# Tuning a minibinder against a putative pterin-4-alpha-carbinolamine dehydratase

The target is a putative pterin-4-alpha-carbinolamine dehydratase from Pseudomonadota: MSDLKDDVQELVANGWELNADSTRLEKEFVFANFVAAFGFMTQAAIWAEKLNHHPEWSNVYKTVNVGLTTHDTGGLSELDVKLARKMDAIAG

The starting design is an 85-residue minibinder: DLEEKLIAEFDKAADEFFAAKKGKFDESLKQVFKAQARQFVQYFFEMRESGIIDYSDEEMEEAAKEFFRENQEAIIKLADEDDDD

Computed backbone of the complex, before any changes:
């Protein structure tokens, strides 16, 4: 049984922000240019489709803002953690 | 025009790429990649039209092809990681 709180704290240590009621993780990714930012989103979208779990996110030029939550639970789940880890790995 | 040319080229190249990878990827992953590649080209040209970037046609084409190539390589890498999951 994984400890979701420990997993979330690892993500916070890697730059994710946890909201006040611990229901959402957010992170801003800044890339060298639009090509890199969109490449990140393309790879992340493929993982999101594989996991059937999709982020709430936006892109402005070379910046991508990501929010992760699980609406079914009204908070965070293992899928949020897994997708966040993939995003960190893609961004490098 | 160059935008339409690149969209058509990437669409065809994606079909060929996924056909060559028989059984490694399901159809939904192929369609996500194709949609993202098309959307990239559309937004990239929109940025030039709006003045955010100032690239020549040759620079636009070179950067777009690099995007496509790098993302194909990354998708192969993702498939290999999934095999270990």

The site is a mostly helical stretch of the target, running from hydrophobic Phe34, Val35 and Phe38, past Thr42 and Gln43, to Ile46, Trp47 and the charged Glu49 and Lys50. The binder covers it mainly with its second and third helices.

Every structure and binding effect here is computed, not measured. Each candidate carries mutations in the binder and is compared with the reference, the best design up to that point.

## Leu29 to Gln

Does glutamine in place of Leu29 raise affinity?

Prediction: No, it reduces affinity. Leu29, on the second helix, rests against the target's Glu49 and Lys50, and with glutamine no reliable pose emerges. These charged side chains have hydrocarbon stems, which probably suit leucine better than a polar amide.

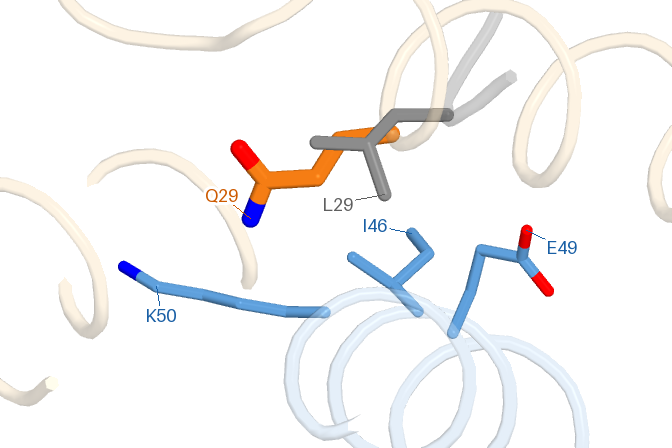
Glutamine in place of Leu29 near the target's Ile46, Glu49 and Lys50, with the old side chain gray, the new one orange and target residues blue. Throughout, dashed lines are the polar contacts of just the one model drawn; the description keeps to bonds found in a majority of the models.

## Val32 to Tyr, Asp82 to Gln

With tyrosine in place of Val32 and glutamine in place of Asp82, does the candidate retain, exceed or fall short of the reference's binding?

Prediction: It falls far short. Val32 nestles among the target's Ala45, Ile46 and Glu49, while Asp82, in the binder's tail, forms a salt bridge with the target's Lys50. The candidate cannot be placed with confidence. Crowding by the ring, the lost charge or both could be responsible.

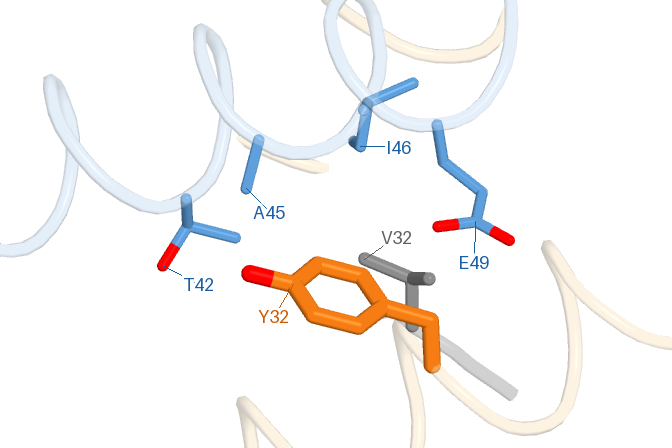
Tyrosine in place of Val32, with the target's Thr42, Ala45, Ile46 and Glu49.

## Gln39 to Met

Does methionine in place of Gln39 make a better or a worse binder?

Prediction: A worse binder. Gln39, on the second helix, lies against the target's Phe38. Methionine would seem a natural partner for that ring, yet the pose becomes uncertain, and the contacts do not explain why.

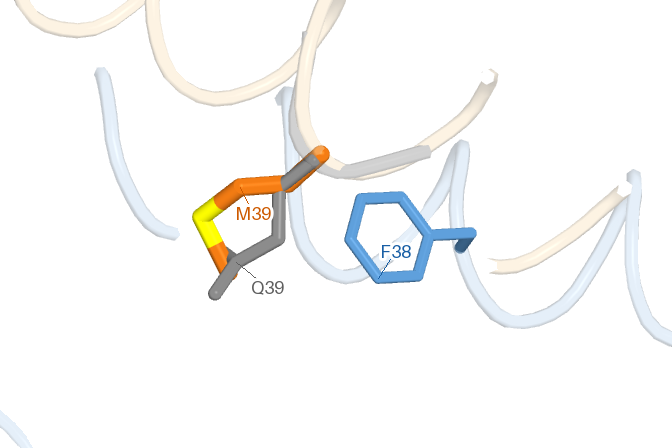
Methionine in place of Gln39, beside the target's Phe38.

## Val32 to Ala, Gln36 to Glu

Do alanine in place of Val32 and glutamate in place of Gln36 bring a gain in affinity?

Prediction: No, affinity drops sharply, and no dependable pose remains. Alanine offers less surface to the target's Ala45 and Ile46, and glutamate puts a charge where Gln36 meets the target's Thr42 and Ala45. Either could destabilize the packing.

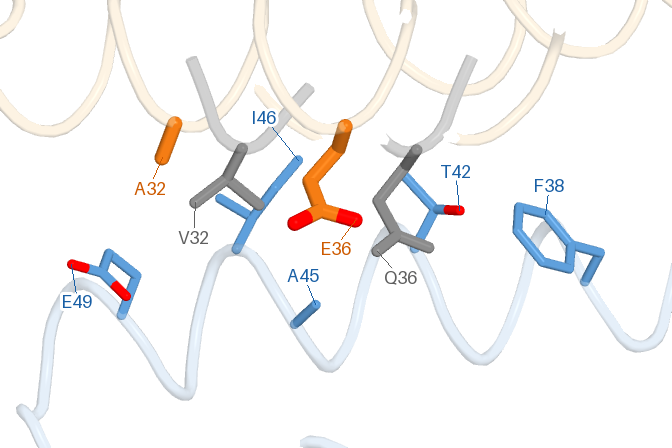
Alanine in place of Val32 and glutamate in place of Gln36, near the target's Thr42, Ala45 and Ile46.

## Phe33 to Tyr, Phe67 to Leu

How does binding compare with the reference given tyrosine in place of Phe33 and leucine in place of Phe67?

Prediction: It falls well short, with no trustworthy pose. Phe33 only grazes the target's Thr42 and Ile46, whereas Phe67, on the third helix, covers the target's Val35, Phe38 and Gly39. Leucine may leave that patch underfilled, though the new hydroxyl at 33 could also contribute.

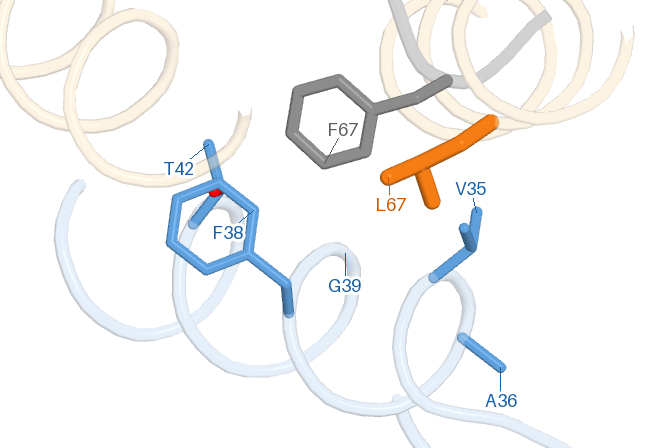
Leucine in place of Phe67, near the target's Val35, Phe38 and Gly39.

## Gln36 to Asn, Glu81 to Asp

Is the binder better or worse with asparagine in place of Gln36 and aspartate in place of Glu81?

Prediction: Neither; it stays comparable. Both side chains shorten. Asn36 keeps the target's Thr42 but loses Ala45, and tail residue 81 goes from brushing the target's Trp47 to brushing Lys86. These light contacts apparently matter little, and the reference stands.

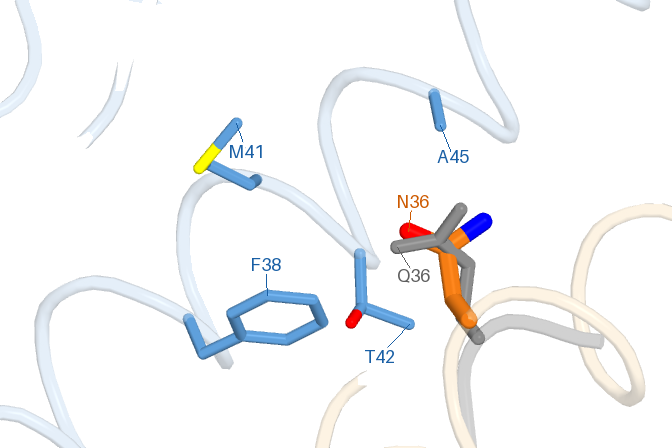
Asparagine in place of Gln36, with the target's Phe38, Met41, Thr42 and Ala45.

## Val32 to Lys, Phe67 to Val

Does affinity rise with lysine in place of Val32 and valine in place of Phe67?

Prediction: No, it falls steeply, and the docking is unresolved. Lysine brings a long, charged chain to the target's Ala45 and Ile46, while valine removes the ring lying over its Val35, Phe38 and Gly39. Both plausibly hurt.

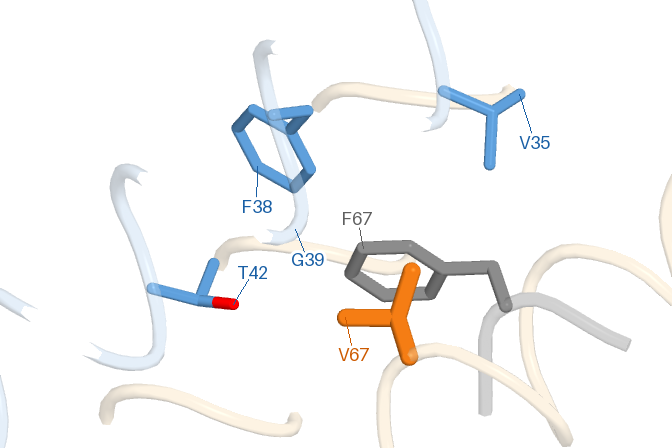
Valine in place of Phe67, near the target's Val35, Phe38, Gly39 and Thr42.

## Ile75 to Asn, Leu78 to Gln

Do asparagine in place of Ile75 and glutamine in place of Leu78 retain, exceed or fall short of the reference's binding?

Prediction: They fall far short. These third-helix residues meet the target's Ile46 and Trp47, respectively. With both turned into amides, no convincing pose appears, perhaps because polar groups give up water here without gaining good partners.

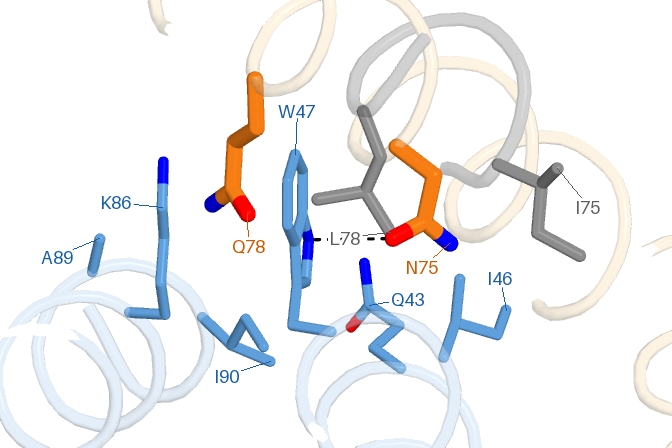
Asparagine in place of Ile75 and glutamine in place of Leu78, near the target's Gln43, Ile46 and Trp47.

## Gln36 to Met, Phe67 to Trp

Do methionine in place of Gln36 and tryptophan in place of Phe67 make a better or a worse binder?

Prediction: A better binder. Met36 keeps the target's Thr42 and Ala45 and adds Phe38 and Met41. Trp67 stays over the target's Val35 and Gly39, trading Phe38 for Thr42. Broader hydrophobic coverage probably helps, though neither mutation is tested alone. Both enter the reference.

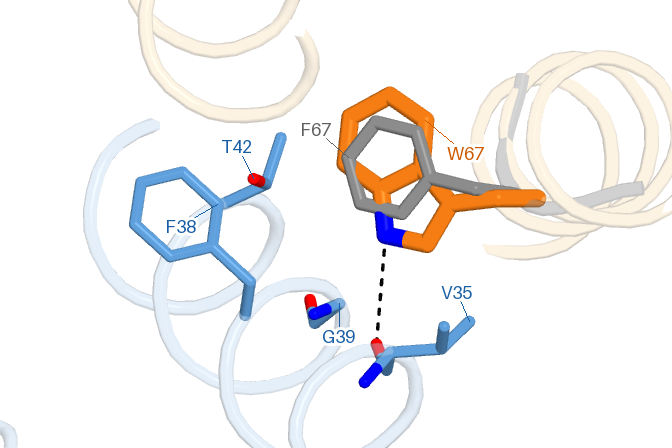
Tryptophan in place of Phe67, with the target's Val35, Phe38, Gly39 and Thr42.

## Leu29 to Pro, Phe40 to Leu

Are proline in place of Leu29 and leucine in place of Phe40 a gain-of-affinity pair?

Prediction: No, they greatly reduce affinity and leave the pose in doubt. Proline can disturb a helix, here beside the target's Glu49 and Lys50. Leucine, meanwhile, removes the second-helix ring that engages the target's Phe34, Val35 and Phe38.

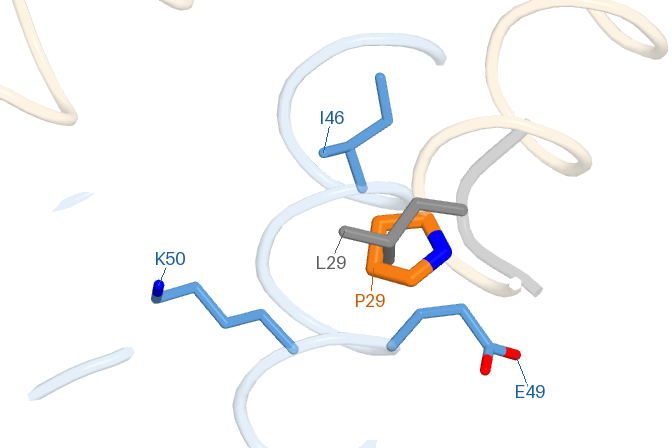
Proline in place of Leu29, near the target's Ile46, Glu49 and Lys50.

## Leu78 to Ile

Does isoleucine in place of Leu78 retain, exceed or fall short of the reference's binding?

Prediction: It exceeds it by a wide margin. Leucine packs only against the target's Trp47; isoleucine also reaches Gln43 and Ile46. Both Ile78 and the binder's Glu81 gain a backbone hydrogen bond to the target's Lys50. Since the two side chains are isomers, the benefit likely comes from shape: isoleucine branches closer to the backbone. Ile78 joins the reference.

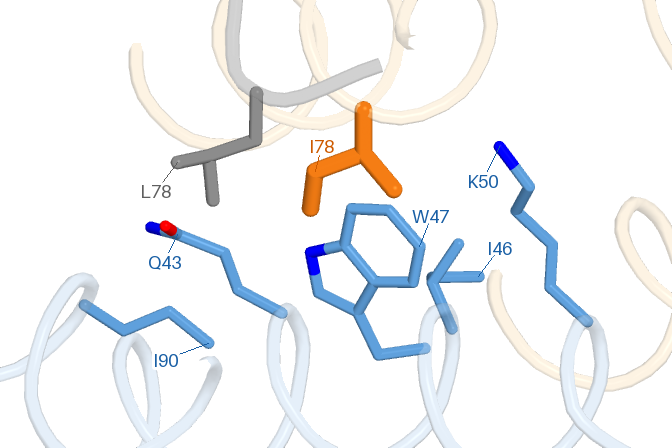
Isoleucine in place of Leu78, with the target's Gln43, Ile46, Trp47 and Lys50.

## Phe44 to Trp, Ile78 to Lys

Is the binder better or worse with tryptophan in place of Phe44 and lysine in place of Ile78?

Prediction: A much worse binder. On the second helix, Trp44 keeps the target's Val35 but loses Phe34. Lys78 holds only the target's Trp47, giving up Gln43, Ile46 and the hydrogen bond to Lys50. The binder's Glu81 also lets go of Trp47 and Lys50, so both ends of the interface appear to loosen.

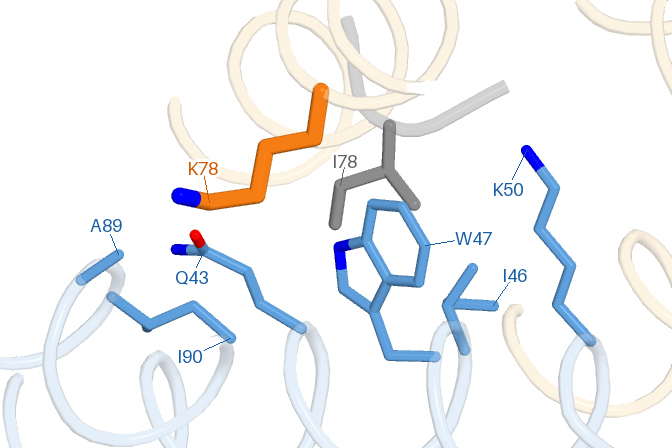
Lysine in place of Ile78, near the target's Gln43, Ile46, Trp47 and Lys50.

## Ile78 to Val, Glu81 to Ser

Do valine in place of Ile78 and serine in place of Glu81 improve affinity?

Prediction: No, they reduce it. Both backbone hydrogen bonds to the target's Lys50 survive, but the shorter Val78 no longer reaches the target's Gln43, and the binder's Asn71 loses its hydrogen bond to that residue. Ser81 also gives up glutamate's salt bridge with the target's Lys86. Any of these losses could contribute.

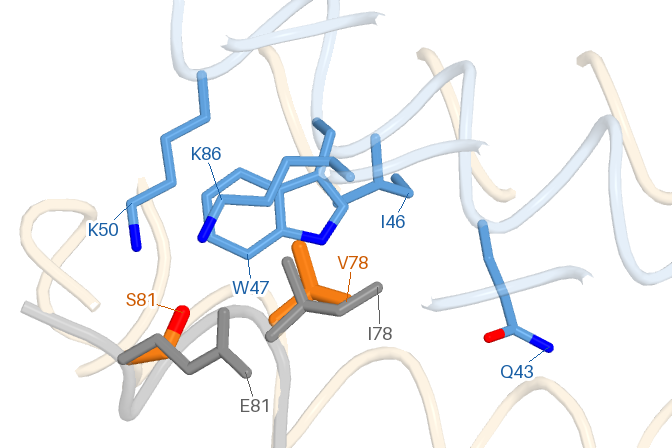
Valine in place of Ile78 and serine in place of Glu81, with the target's Gln43, Trp47, Lys50 and Lys86.

## Glu81 to Thr

Where does threonine in place of Glu81 leave binding relative to the reference?

Prediction: It retains it. Thr81 keeps the packing on the target's Trp47 and the backbone hydrogen bond to Lys50, losing only the salt bridge with Lys86. That bridge seems dispensable, which points toward valine as the previous candidate's weakness. The reference keeps Glu81.

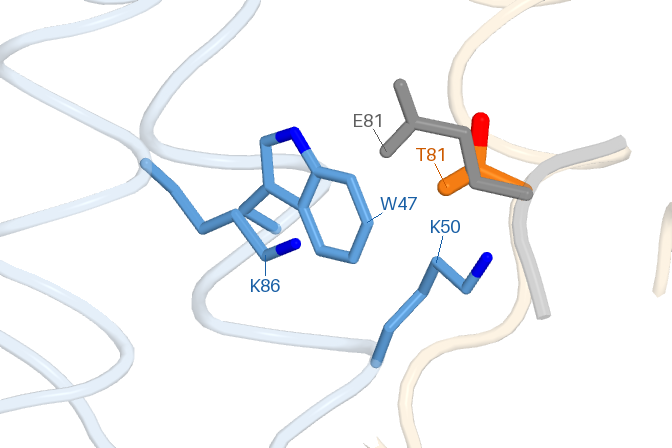
Threonine in place of Glu81, with the target's Trp47, Lys50 and Lys86.

## Ile78 to Met

Does methionine in place of Ile78 turn this into a better or a worse binder?

Prediction: A worse binder. Methionine still touches the target's Gln43, Ile46 and Trp47, but neither it nor the binder's Glu81 keeps the backbone hydrogen bond to the target's Lys50. Among the settled poses, those bonds accompany only isoleucine and valine at 78, suggesting that early branching helps position the backbone.

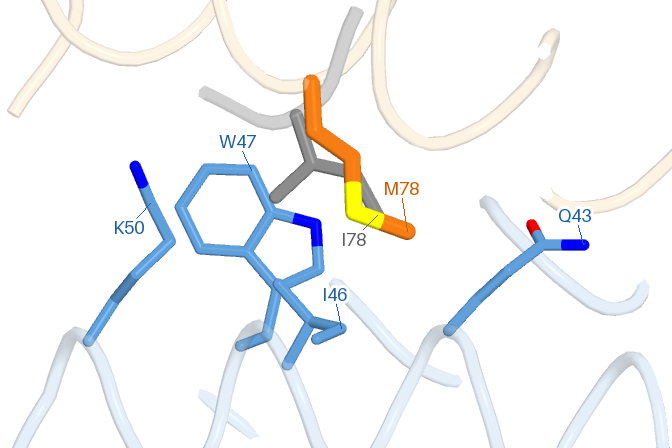
Methionine in place of Ile78, with the target's Gln43, Ile46, Trp47 and Lys50.

## Met36 to Tyr, Phe40 to Asp

Is there an affinity gain from tyrosine in place of Met36 and aspartate in place of Phe40?

Prediction: No, there is a large loss, with no credible pose. Rigid tyrosine may not fit where methionine threads along the target's Phe38, Met41, Thr42 and Ala45. Aspartate presents a charge to the target's hydrophobic Phe34, Val35 and Phe38, which is likely costly.

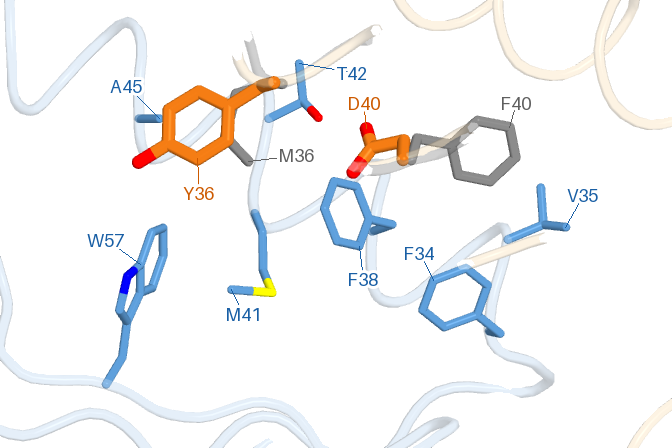
Tyrosine in place of Met36 and aspartate in place of Phe40, laid onto the reference's pose near the target's Phe34, Val35, Phe38 and Met41.

## Leu29 to Tyr, Phe40 to Gly

With tyrosine in place of Leu29 and glycine in place of Phe40, is the reference's binding retained, exceeded or missed?

Prediction: It is missed by a long way, and the binder's placement is uncertain. Glycine strips away the side chain facing the target's Phe34, Val35 and Phe38 and tends to weaken helices. Tyrosine adds bulk beside the target's Glu49 and Lys50, but its share cannot be separated.

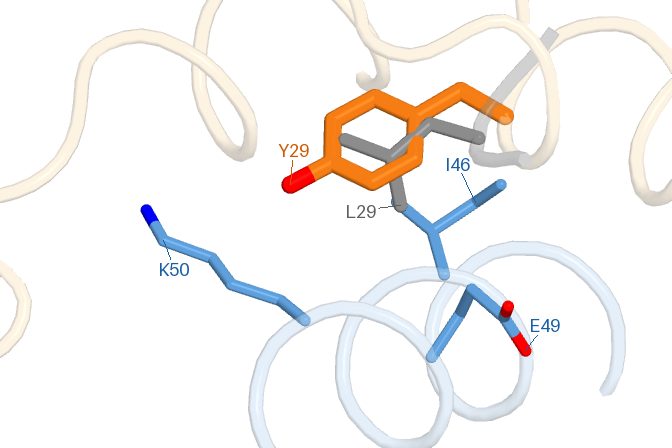
Tyrosine in place of Leu29, near the target's Ile46, Glu49 and Lys50.

## Ser28 to Gly, Asn71 to Gln

Do glycine in place of Ser28 and glutamine in place of Asn71 make the binder better or worse?

Prediction: A better binder. On the third helix, the longer Gln71 keeps the hydrogen bond to the target's Gln43 and adds packing on Thr42. On the second, Gly28 surrenders serine's hydrogen bond and nearly all contact with the target's Glu49. The binder's Leu29 gains the target's Ile46, while its Phe33 loses Thr42. A slight reseating may explain the gain, and both mutations carry forward.

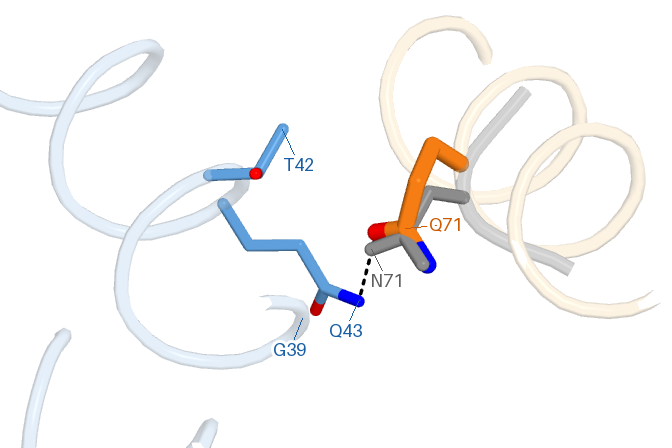
Glutamine in place of Asn71, with the target's Gly39, Thr42 and Gln43.

## Ala74 to Trp, Glu81 to Tyr

Do tryptophan in place of Ala74 and tyrosine in place of Glu81 increase affinity?

Prediction: No, they reduce it. Ala74, on the third helix, touches only the target's Gln43; Trp74 hydrogen-bonds to it and also reaches Ile46 and Trp47. However, the binder's Ile78 loses Gln43 and Ile46, its Gln71 loses Thr42, and Tyr81 has no lasting contact with the target. The large ring may be displacing its neighbors, though tyrosine could be equally costly.

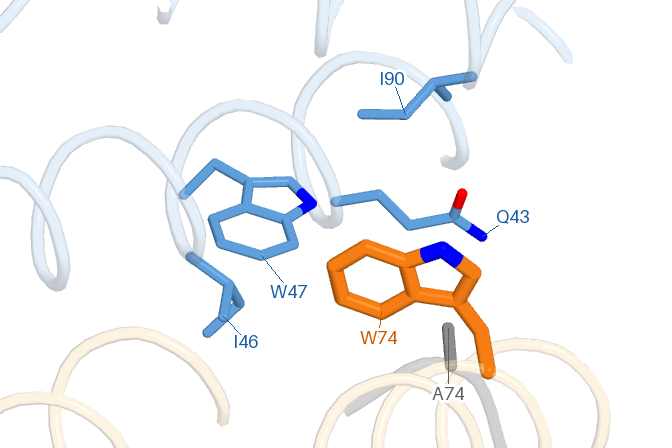
Tryptophan in place of Ala74, with the target's Gln43, Ile46 and Trp47.

## What this target wants

The best design combines Gly28, Met36, Trp67, Gln71 and Ile78. It has a confidently modeled interface and is predicted to bind far better than the start.

Its sequence is: DLEEKLIAEFDKAADEFFAAKKGKFDEGLKQVFKAMARQFVQYFFEMRESGIIDYSDEEMEEAAKEWFREQQEAIIKIADEDDDD

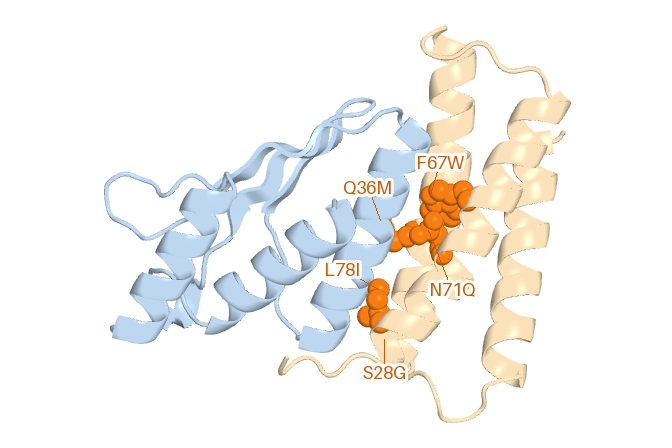
The final complex, with the target pale blue, the binder pale orange and side chains that differ from the start as orange spheres.

The predictions favor close-fitting hydrophobic coverage. Around the target's Phe34, Val35 and Phe38, that means the binder's aromatic Phe40, Tyr43, Phe44 and Trp67, with flexible Met36 alongside and Gln39 retained. Around the target's Ile46, it means aliphatic Leu29, Val32 and Ile75. Between them, Gln71 supplies an amide for the target's Gln43.

The clearest single preference is isoleucine at binder position 78, which packs against the target's Ile46 and Trp47 and supports backbone hydrogen bonds to Lys50. Binder position 81 accepts glutamate or threonine, so its charge appears optional.

The predictions argue against polar or charged replacements for the hydrophobic contacts, smaller residues at binder positions 40 and 67, and extra bulk at 32, 44 or 74. Most of these warnings come from paired mutations, so they are less certain position by position than the preferences for Leu29, Gln39 and Ile78.